# A helical minibinder against a winged helix DNA-binding protein

A tryptophan sits in the middle of this site, with phenylalanines and a leucine nearby and an arginine on either flank. It belongs to a winged helix DNA-binding protein from Eubacteriales, and the target sequence may be just one domain of that protein.

Target sequence: MQHKTVGMELVGTANALRRALFEDVWRDFCGDGPTGLQQWFLLYVFEHDDREVYQKDLESVFQIRRSTATEILKSMERKGLILRVPSALDRRSKRIHLTAKACGICEENRRKLVAAEAMMCRGLTPEQLEGFVEILRQIQANIHSF

Starting binder, 76 residues with four helices: MTEKEKKKKKKYRKAYLERLDDRLQELLEKKKEGEDVSSFDIWFTRLLIGFAESGFFDEDLELMKDEDVKRVLKKR

Folding the sequences together gives this model.
């Protein structure tokens, strides 16, 4: 008799997915590859290319203090991943600009994520996937009531 | 990794997770009150919690100053 619960399946699936993505995406770059949080900074800026992104935006979204964000961004500048350039409207404000190197990393990561999503969802219909997402959202809401 | 380093990483991770949990609760409360809260922000915050719990950000969180960690933990 199997003693499986929804919770056990969810934890196991999440761990398997994170392990798969971590080993493919977080694979150590010889030398100066981005750290885990730096990869997330890059992803956020890359996906919000429709507007200027400032350090304050990263502080808010990632819930980190200014001093911590400053140190992380300095490291990213040293690695050639970003440039901080003055805003045309307010020279005190510096927007974050991805270098060609960083864009290449983001495109490769996007390709890996698209491939992983396709493989994870192989054999499932759009209706099954939509229903599953709705179930997950309900479960998340129930857990939050804890 | 030394015992001291393990304790420090767990301390920073716990502090960061508390901040993320506070943010998530804030977003959910605003949405319940009828505010226009981005579904992306809620989704992204939940995703960050998961990665933080796995230790994915531990290297970066060590940049937190001890003073900042103590202040966050004292809020409870």
């Amino acid at each position: 008799m199997q003693h499986k619960t929804v919770g056990m399946e969810l934890v196991g699936t999440a761990n398997a997915l994170r392990r798969a993505l971590f080993e493919d995406v977080w694979r150590d770059f010889c030398g100066d590859g981005p750290t885990g949080l730096q990869q997330w900074f890059l992803l956020y800026v890359f996906e919000h290319d429709d507007r200027e992104v400032y350090q304050k935006d990263l502080e808010s979204v990632f819930q980190i203090r200014r001093s911590t964000a400053t140190e992380i961004l300095k490291s990213m500048e040293r690695k050639g991943l970003i440039l901080r350039v003055p805003s045309a409207l307010d020279r005190r404000s510096k927007r974050i600009h991805l270098t060609a190197k960083a864009c290449g990393i983001c495109e490769e990561n996007r390709r890996k994520l698209v491939a992983a999503e396709a493989m994870m969802c192989r054999g499932l219909t759009p209706e099954q996937l939509e229903g599953f997402v709705e179930i997950l959202r309900q479960i998340q809401a129930n857990i939050h009531s804890f | 990794m030394t015992e001291k380093e393990k304790k420090k990483k767990k301390k920073y991770r716990k502090a960061y997770l508390e901040r993320l949990d506070d943010r998530l609760q804030e977003l959910l409360e605003k949405k319940k009150e009828g505010e226009d809260v981005s579904s992306f922000d809620i989704w992204f915050t939940r995703l960050l919690i998961g990665f933080a719990e796995s230790g994915f950000f531990d290297e970066d969180l060590e940049l937190m100053k001890d003073e900042d960690v103590k202040r966050v933990l004292k809020k409870r």

All structures and binding effects described here were predicted by computation, not measured. Each step changed the baseline, meaning the best design up to that point, and was compared with it.

## The two flanks of the site

The first step changed binder Tyr16 to Gln and Leu24 to Ile, both in helix 1. Tyr16 had hydrogen-bonded to the backbone of target Phe62 and lay against Phe62, Gln63 and Ile64, while Leu24 had no lasting contact. With this pair, the binder ended up binding far worse in the prediction. Gln16 only grazed those residues, Ile24 stayed out of contact, and the binder shifted on the target. Losing the ring and its hydrogen bond was the likelier cause, though neither change was tested alone.

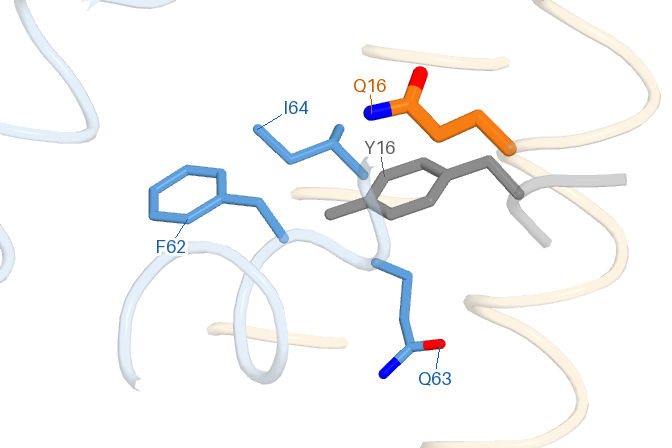
Binder Tyr16 to Gln beside target Phe62, Gln63 and Ile64, with the old side chain gray, the new one orange and target residues blue. Throughout, dashed lines are the polar contacts of just the one model drawn; the text counts only contacts that most of the models share.

Next came Ser54 to Asp in helix 2 and Phe56 to Met in helix 3. The serine had no steady partner, and the phenylalanine rested on target Phe22, Trp26, Gly36 and Trp40. Predicted affinity improved, and both changes entered the baseline. Asp54 formed a salt bridge with target Arg18, which also gained a hydrogen bond to the backbone of binder Gly50. Met56 kept the phenylalanine's partners. Securing the arginine seemed the simplest explanation, but the flexible methionine may have contributed too.

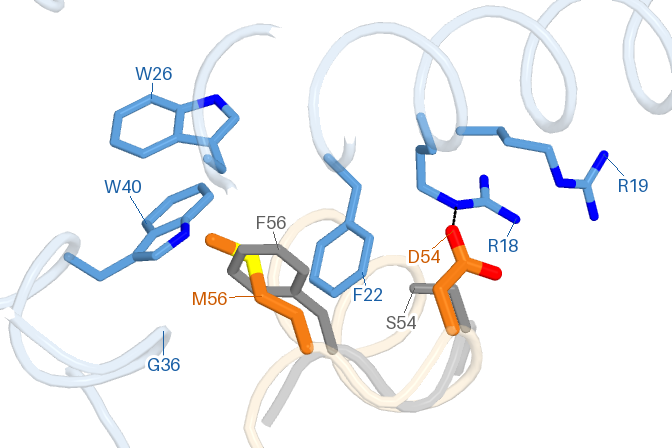
Binder Ser54 to Asp and Phe56 to Met, with target Arg18, Phe22, Trp26, Gly36 and Trp40.

## Around target Leu37 and Trp40

Binder Asp60, in helix 3, was changed to Thr. It had hydrogen-bonded to target Thr35 and the backbone of Leu37, and leaned on Leu37 as well. For this binder, the change was predicted to hinder binding. Thr60 touched target Leu37 and Ile72 but made neither hydrogen bond. Leu37 lies near the start of a helix, where free backbone NH groups welcome a carboxylate, and a short, neutral side chain was probably a poor substitute.

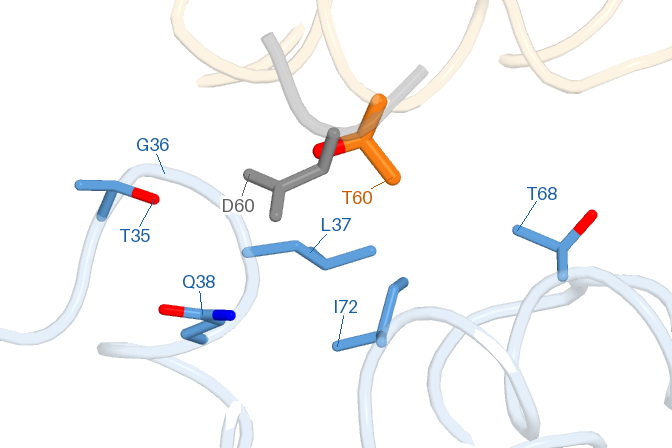
Binder Asp60 to Thr, with target Thr35, Gly36, Leu37 and Ile72.

The following step took binder Phe57, which lay against target Gly36, Leu37 and Trp40, to Met. The mutant was expected to bind far less avidly than the baseline. Met57 still reached Leu37 and Trp40 but not Gly36, and neighbouring Met56 came away from target Trp26, Gly36 and Trp40. The rigid ring apparently both filled its own place and supported its neighbour.

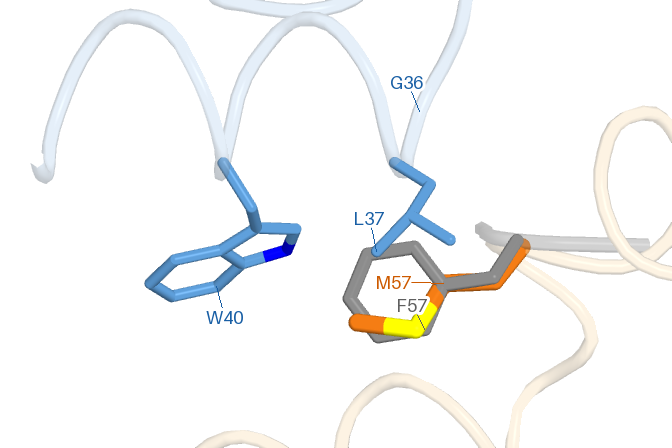
Binder Phe57 to Met, with target Gly36, Leu37 and Trp40.

Binder Asp54 to Met was then paired with Gly55 to Thr. The aspartate had held the salt bridge to target Arg18, and the glycine sat in a loop without a steady target contact. Our model estimated that the pair greatly diminished binding. Met54 lay along Arg18 with no charge to offer, the Gly50 hydrogen bond disappeared, and Thr55 found no partner. This suggested that the charge pair mattered, although a branched residue in place of glycine could also have strained the turn.

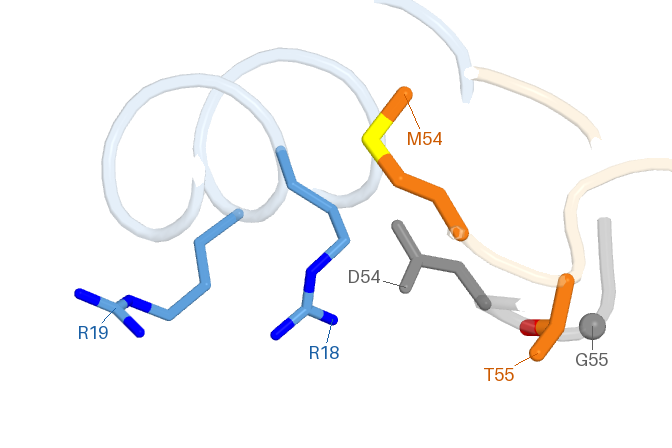
Binder Asp54 to Met and Gly55 to Thr, with target Arg18 and Arg19.

Another step combined binder Leu28 to Asn with Leu48 to Val. Leu28 had only brushed target His144, whereas Leu48, in helix 2, nestled against target Trp40 and Phe62. The binder ended up with about the same predicted binding, and the baseline stayed. Asn28 remained marginal and Val48 kept both aromatic partners, so a somewhat smaller hydrophobic side chain seemed sufficient there.

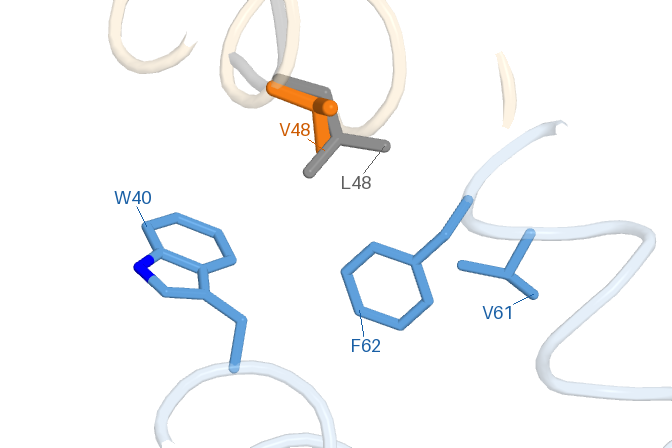
Binder Leu48 to Val, with target Trp40, Val61 and Phe62.

Leu48 to Phe followed, together with Asp60 to Ala, altering both the leucine on target Trp40 and Phe62 and the aspartate bonded to Thr35 and Leu37. Computed affinity was reduced. Phe48 kept the leucine's partners and added target Leu37, but Ala60 lost the hydrogen bonds and the binder moved. Since replacing Asp60 alone had already been costly, the larger ring could not be judged separately.

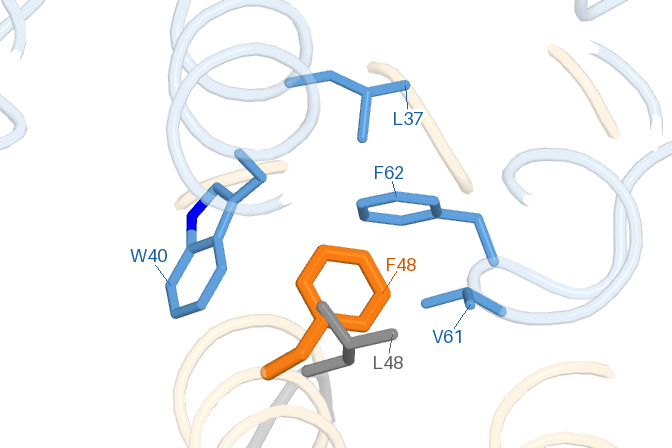
Binder Leu48 to Phe, with target Leu37, Trp40, Val61 and Phe62.

Binder Phe57, on target Gly36, Leu37 and Trp40, was next changed to Trp. This was predicted to hinder binding severely. Trp57 touched the same residues, so its own contacts did not explain the drop. Nearby, however, binder Met56 left target Gly36 and binder Gly50 lost its bond to target Arg18. Perhaps the bulkier ring disturbed a fit that phenylalanine matched closely.

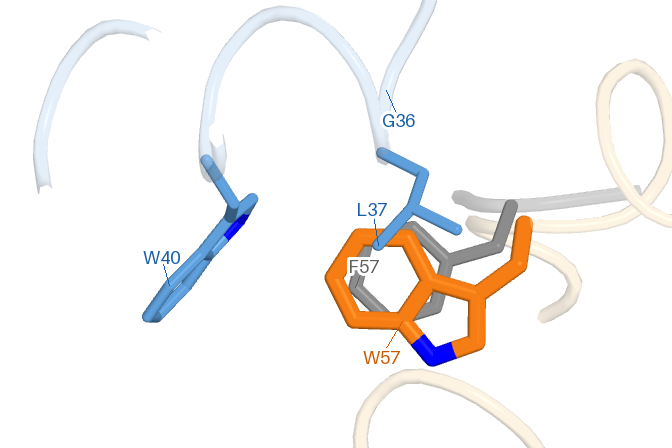
Binder Phe57 to Trp, with target Gly36, Leu37 and Trp40.

Asp60 to Asn replaced the binder's hydrogen-bonding partner for target Thr35 and Leu37 with an amide of nearly the same shape. The mutant was expected to bind less avidly than the baseline. Asn60 made neither bond and scarcely met Leu37. The binder shifted, and both Met56 and Phe57 lost target Gly36. With Thr, Ala and Asn all failing to keep those bonds, the carboxylate itself looked important.

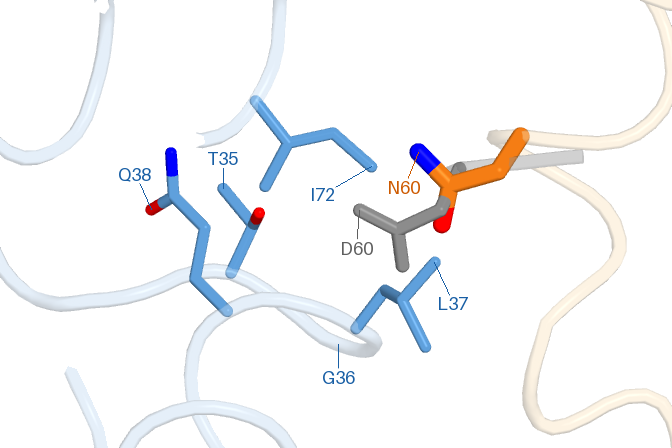
Binder Asp60 to Asn, with target Thr35, Gly36, Leu37 and Gln38.

## Target Gln63, Thr68 and His144

Binder Leu20 to Val and Arg46 to Val came together. Leu20 had rested on target Gln63, and Arg46 had hydrogen-bonded to target His144. Our model estimated that binding was essentially unchanged, so the baseline was kept. Val20 only skimmed Gln63, which binder Tyr16 now touched, and Val46 had no stable contact. Both original interactions appeared dispensable.

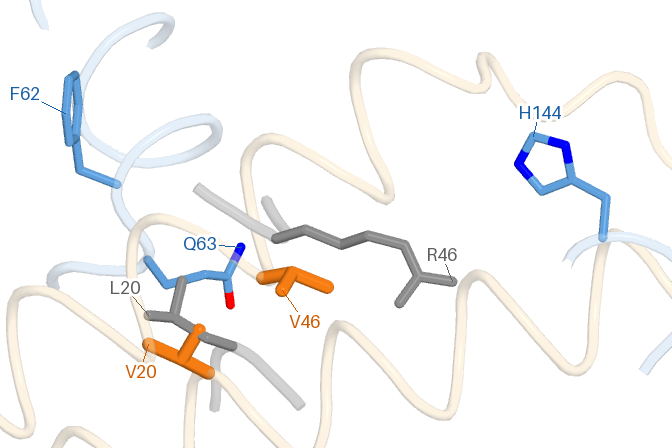
Binder Leu20 to Val and Arg46 to Val, with target Phe62, Gln63 and His144.

In the loop after helix 3, binder Met64, which had lightly touched target Thr68, was changed to Ser. The binder ended up binding worse in the prediction. Ser64 actually sat more firmly against Thr68, but binder Leu63 lost target Glu71 and the bond from Gly50 to target Arg18 was gone. The local contact offered no explanation, and the methionine may have helped to keep the binder in shape.

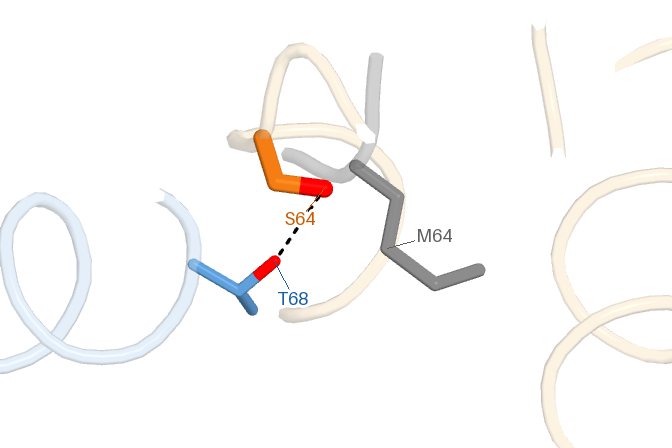
Binder Met64 to Ser, with target Thr68.

Binder Arg46 to Ala then probed the residue bonded to target His144 on its own. Predicted affinity was about unchanged, and the alanine was not kept. Like valine, it made no lasting contact with the target. A hydrogen bond at the edge of an interface competes with water, which may be why this one was worth so little.

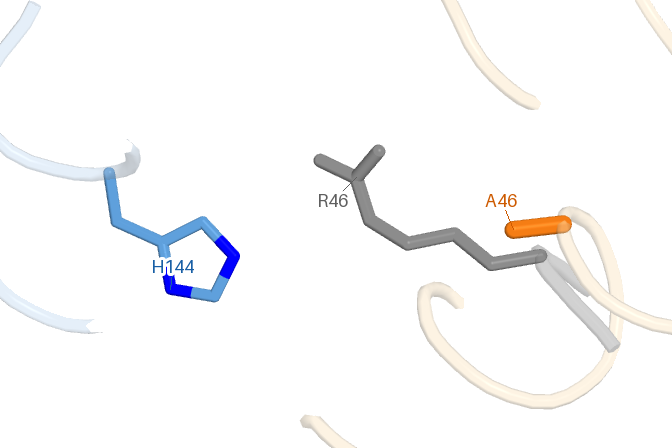
Binder Arg46 to Ala, with target His144.

## The hydrophobic centre and target Arg65

Binder Phe57 to Leu was combined with Asp68 to Ser in helix 4. Phe57 had covered target Gly36, Leu37 and Trp40, while Asp68 only just reached target Arg65 in this baseline. The pair was predicted to hinder binding. Leu57 held Gly36 and Leu37 but lost Trp40, Ser68 had no partner, and the binder shifted. Either change could have contributed, but the result agreed with Met and Trp in suggesting a place shaped for phenylalanine.

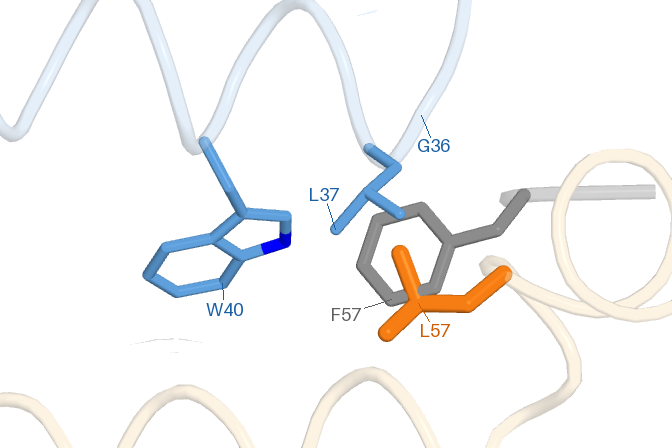
Binder Phe57 to Leu, with target Gly36, Leu37 and Trp40.

Binder Leu48, against target Trp40 and Phe62, was next changed to Asn. This mutant was expected to bind far less avidly than the baseline. Asn48 hardly touched either ring, and binder Met56 also lost Trp40. Since the smaller valine had been tolerated, polarity was the likely problem: an amide gives up its water for little return between aromatic rings.

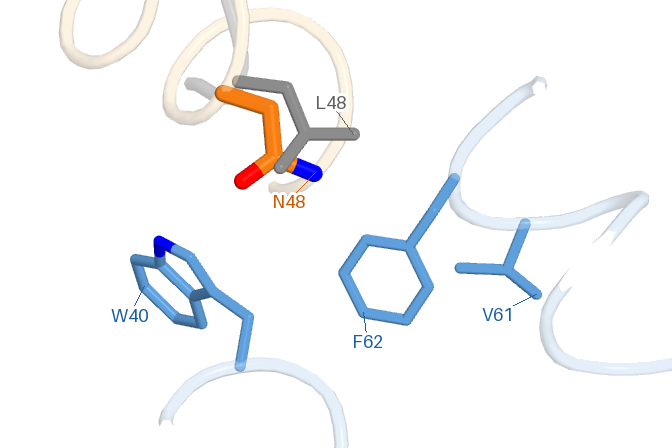
Binder Leu48 to Asn, with target Trp40, Val61 and Phe62.

Arg71 to Glu reversed a charge in the binder's helix 4. The arginine had no steady contact in the baseline, though in the starting design it had stood near target Arg65. Our model estimated that the change boosted binding, and it joined the baseline. Glu71 made only glancing contact with Arg65, so the benefit was probably electrostatic, with a negative charge replacing a positive one near the target's arginine.

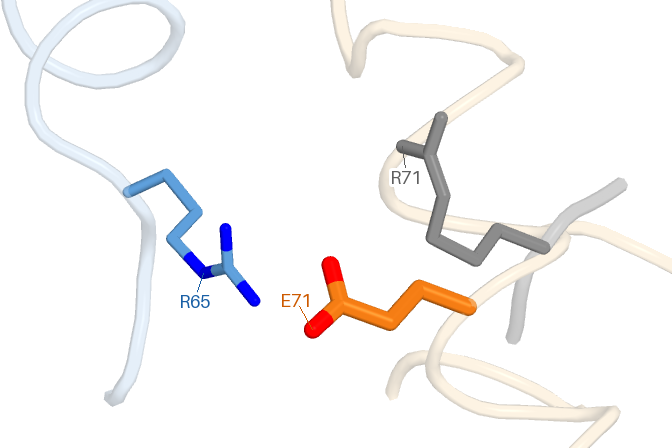
Binder Arg71 to Glu, with target Arg65.

On this new baseline, binder Leu63 to Ala was paired with Asp68 to Glu. Leu63 had lain against target Glu71 and Ile72, and Asp68 now had a salt bridge to target Arg65. Predicted binding ended up about as before, and neither change was retained. Ala63 merely brushed target Thr68 and Glu71, while Glu68 preserved the bridge. The leucine's packing seemed to matter little, and either acid appeared to suit Arg65.

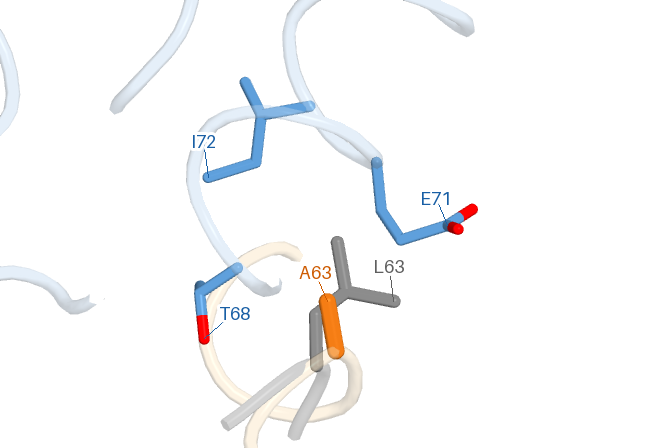
Binder Leu63 to Ala, with target Thr68, Glu71 and Ile72.

Binder Arg19 to His came with Phe40 to Val. Arg19, in helix 1, had hydrogen-bonded to the backbone of target Gln63 and lain against Arg65 despite their like charges. Phe40 had only grazed target Tyr44 and His48. Computed affinity was sharply reduced. His19 scarcely reached Gln63, Val40 had no steady contact, and binder Asp68 lost its bridge to Arg65. The long arginine may have organised this corner, though a cost from losing Phe40 could not be excluded.

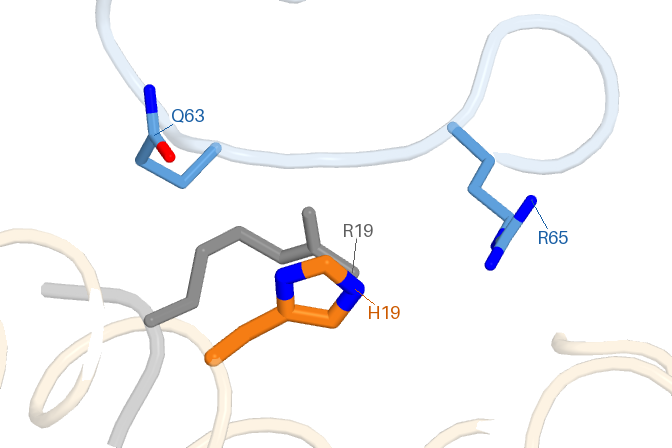
Binder Arg19 to His, with target Gln63 and Arg65.

## What the target wants from a binder

The best design carried Ser54 to Asp, Phe56 to Met and Arg71 to Glu. It was predicted to bind far better than the starting design, with a confidently modelled interface.

Final sequence: MTEKEKKKKKKYRKAYLERLDDRLQELLEKKKEGEDVSSFDIWFTRLLIGFAEDGMFDEDLELMKDEDVKEVLKKR

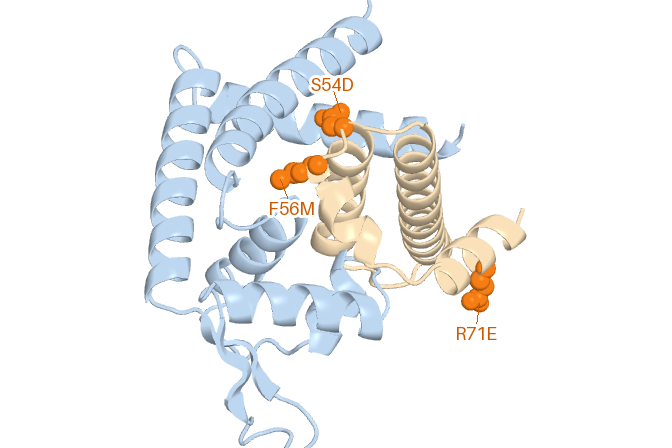
The final complex, with the target pale blue, the binder pale orange and the side chains that differ from the start as orange spheres.

The predictions favor a closely fitted hydrophobic centre over target Leu37, Trp40 and Phe62. On the binder, that means Phe at 57 and Leu or Val at 48, alongside Met56 and the untested Phe44, Leu47 and Phe51.

Around that centre, they favor acids: binder Asp60 for target Thr35 and the Leu37 backbone, Asp54 for target Arg18, and Glu71 near target Arg65, which Asp or Glu at binder position 68 can bridge. Binder Tyr16 and Arg19, bonded to the backbone of target Phe62 and Gln63, look worth keeping, although each was changed only as part of a pair. Binder positions 20, 28, 46 and 63 appear more forgiving.

The predictions argue against a polar residue at binder position 48, a larger or nonaromatic one at 57, a neutral one at 60, a positive charge at 71, and trimming Met64 to Ser.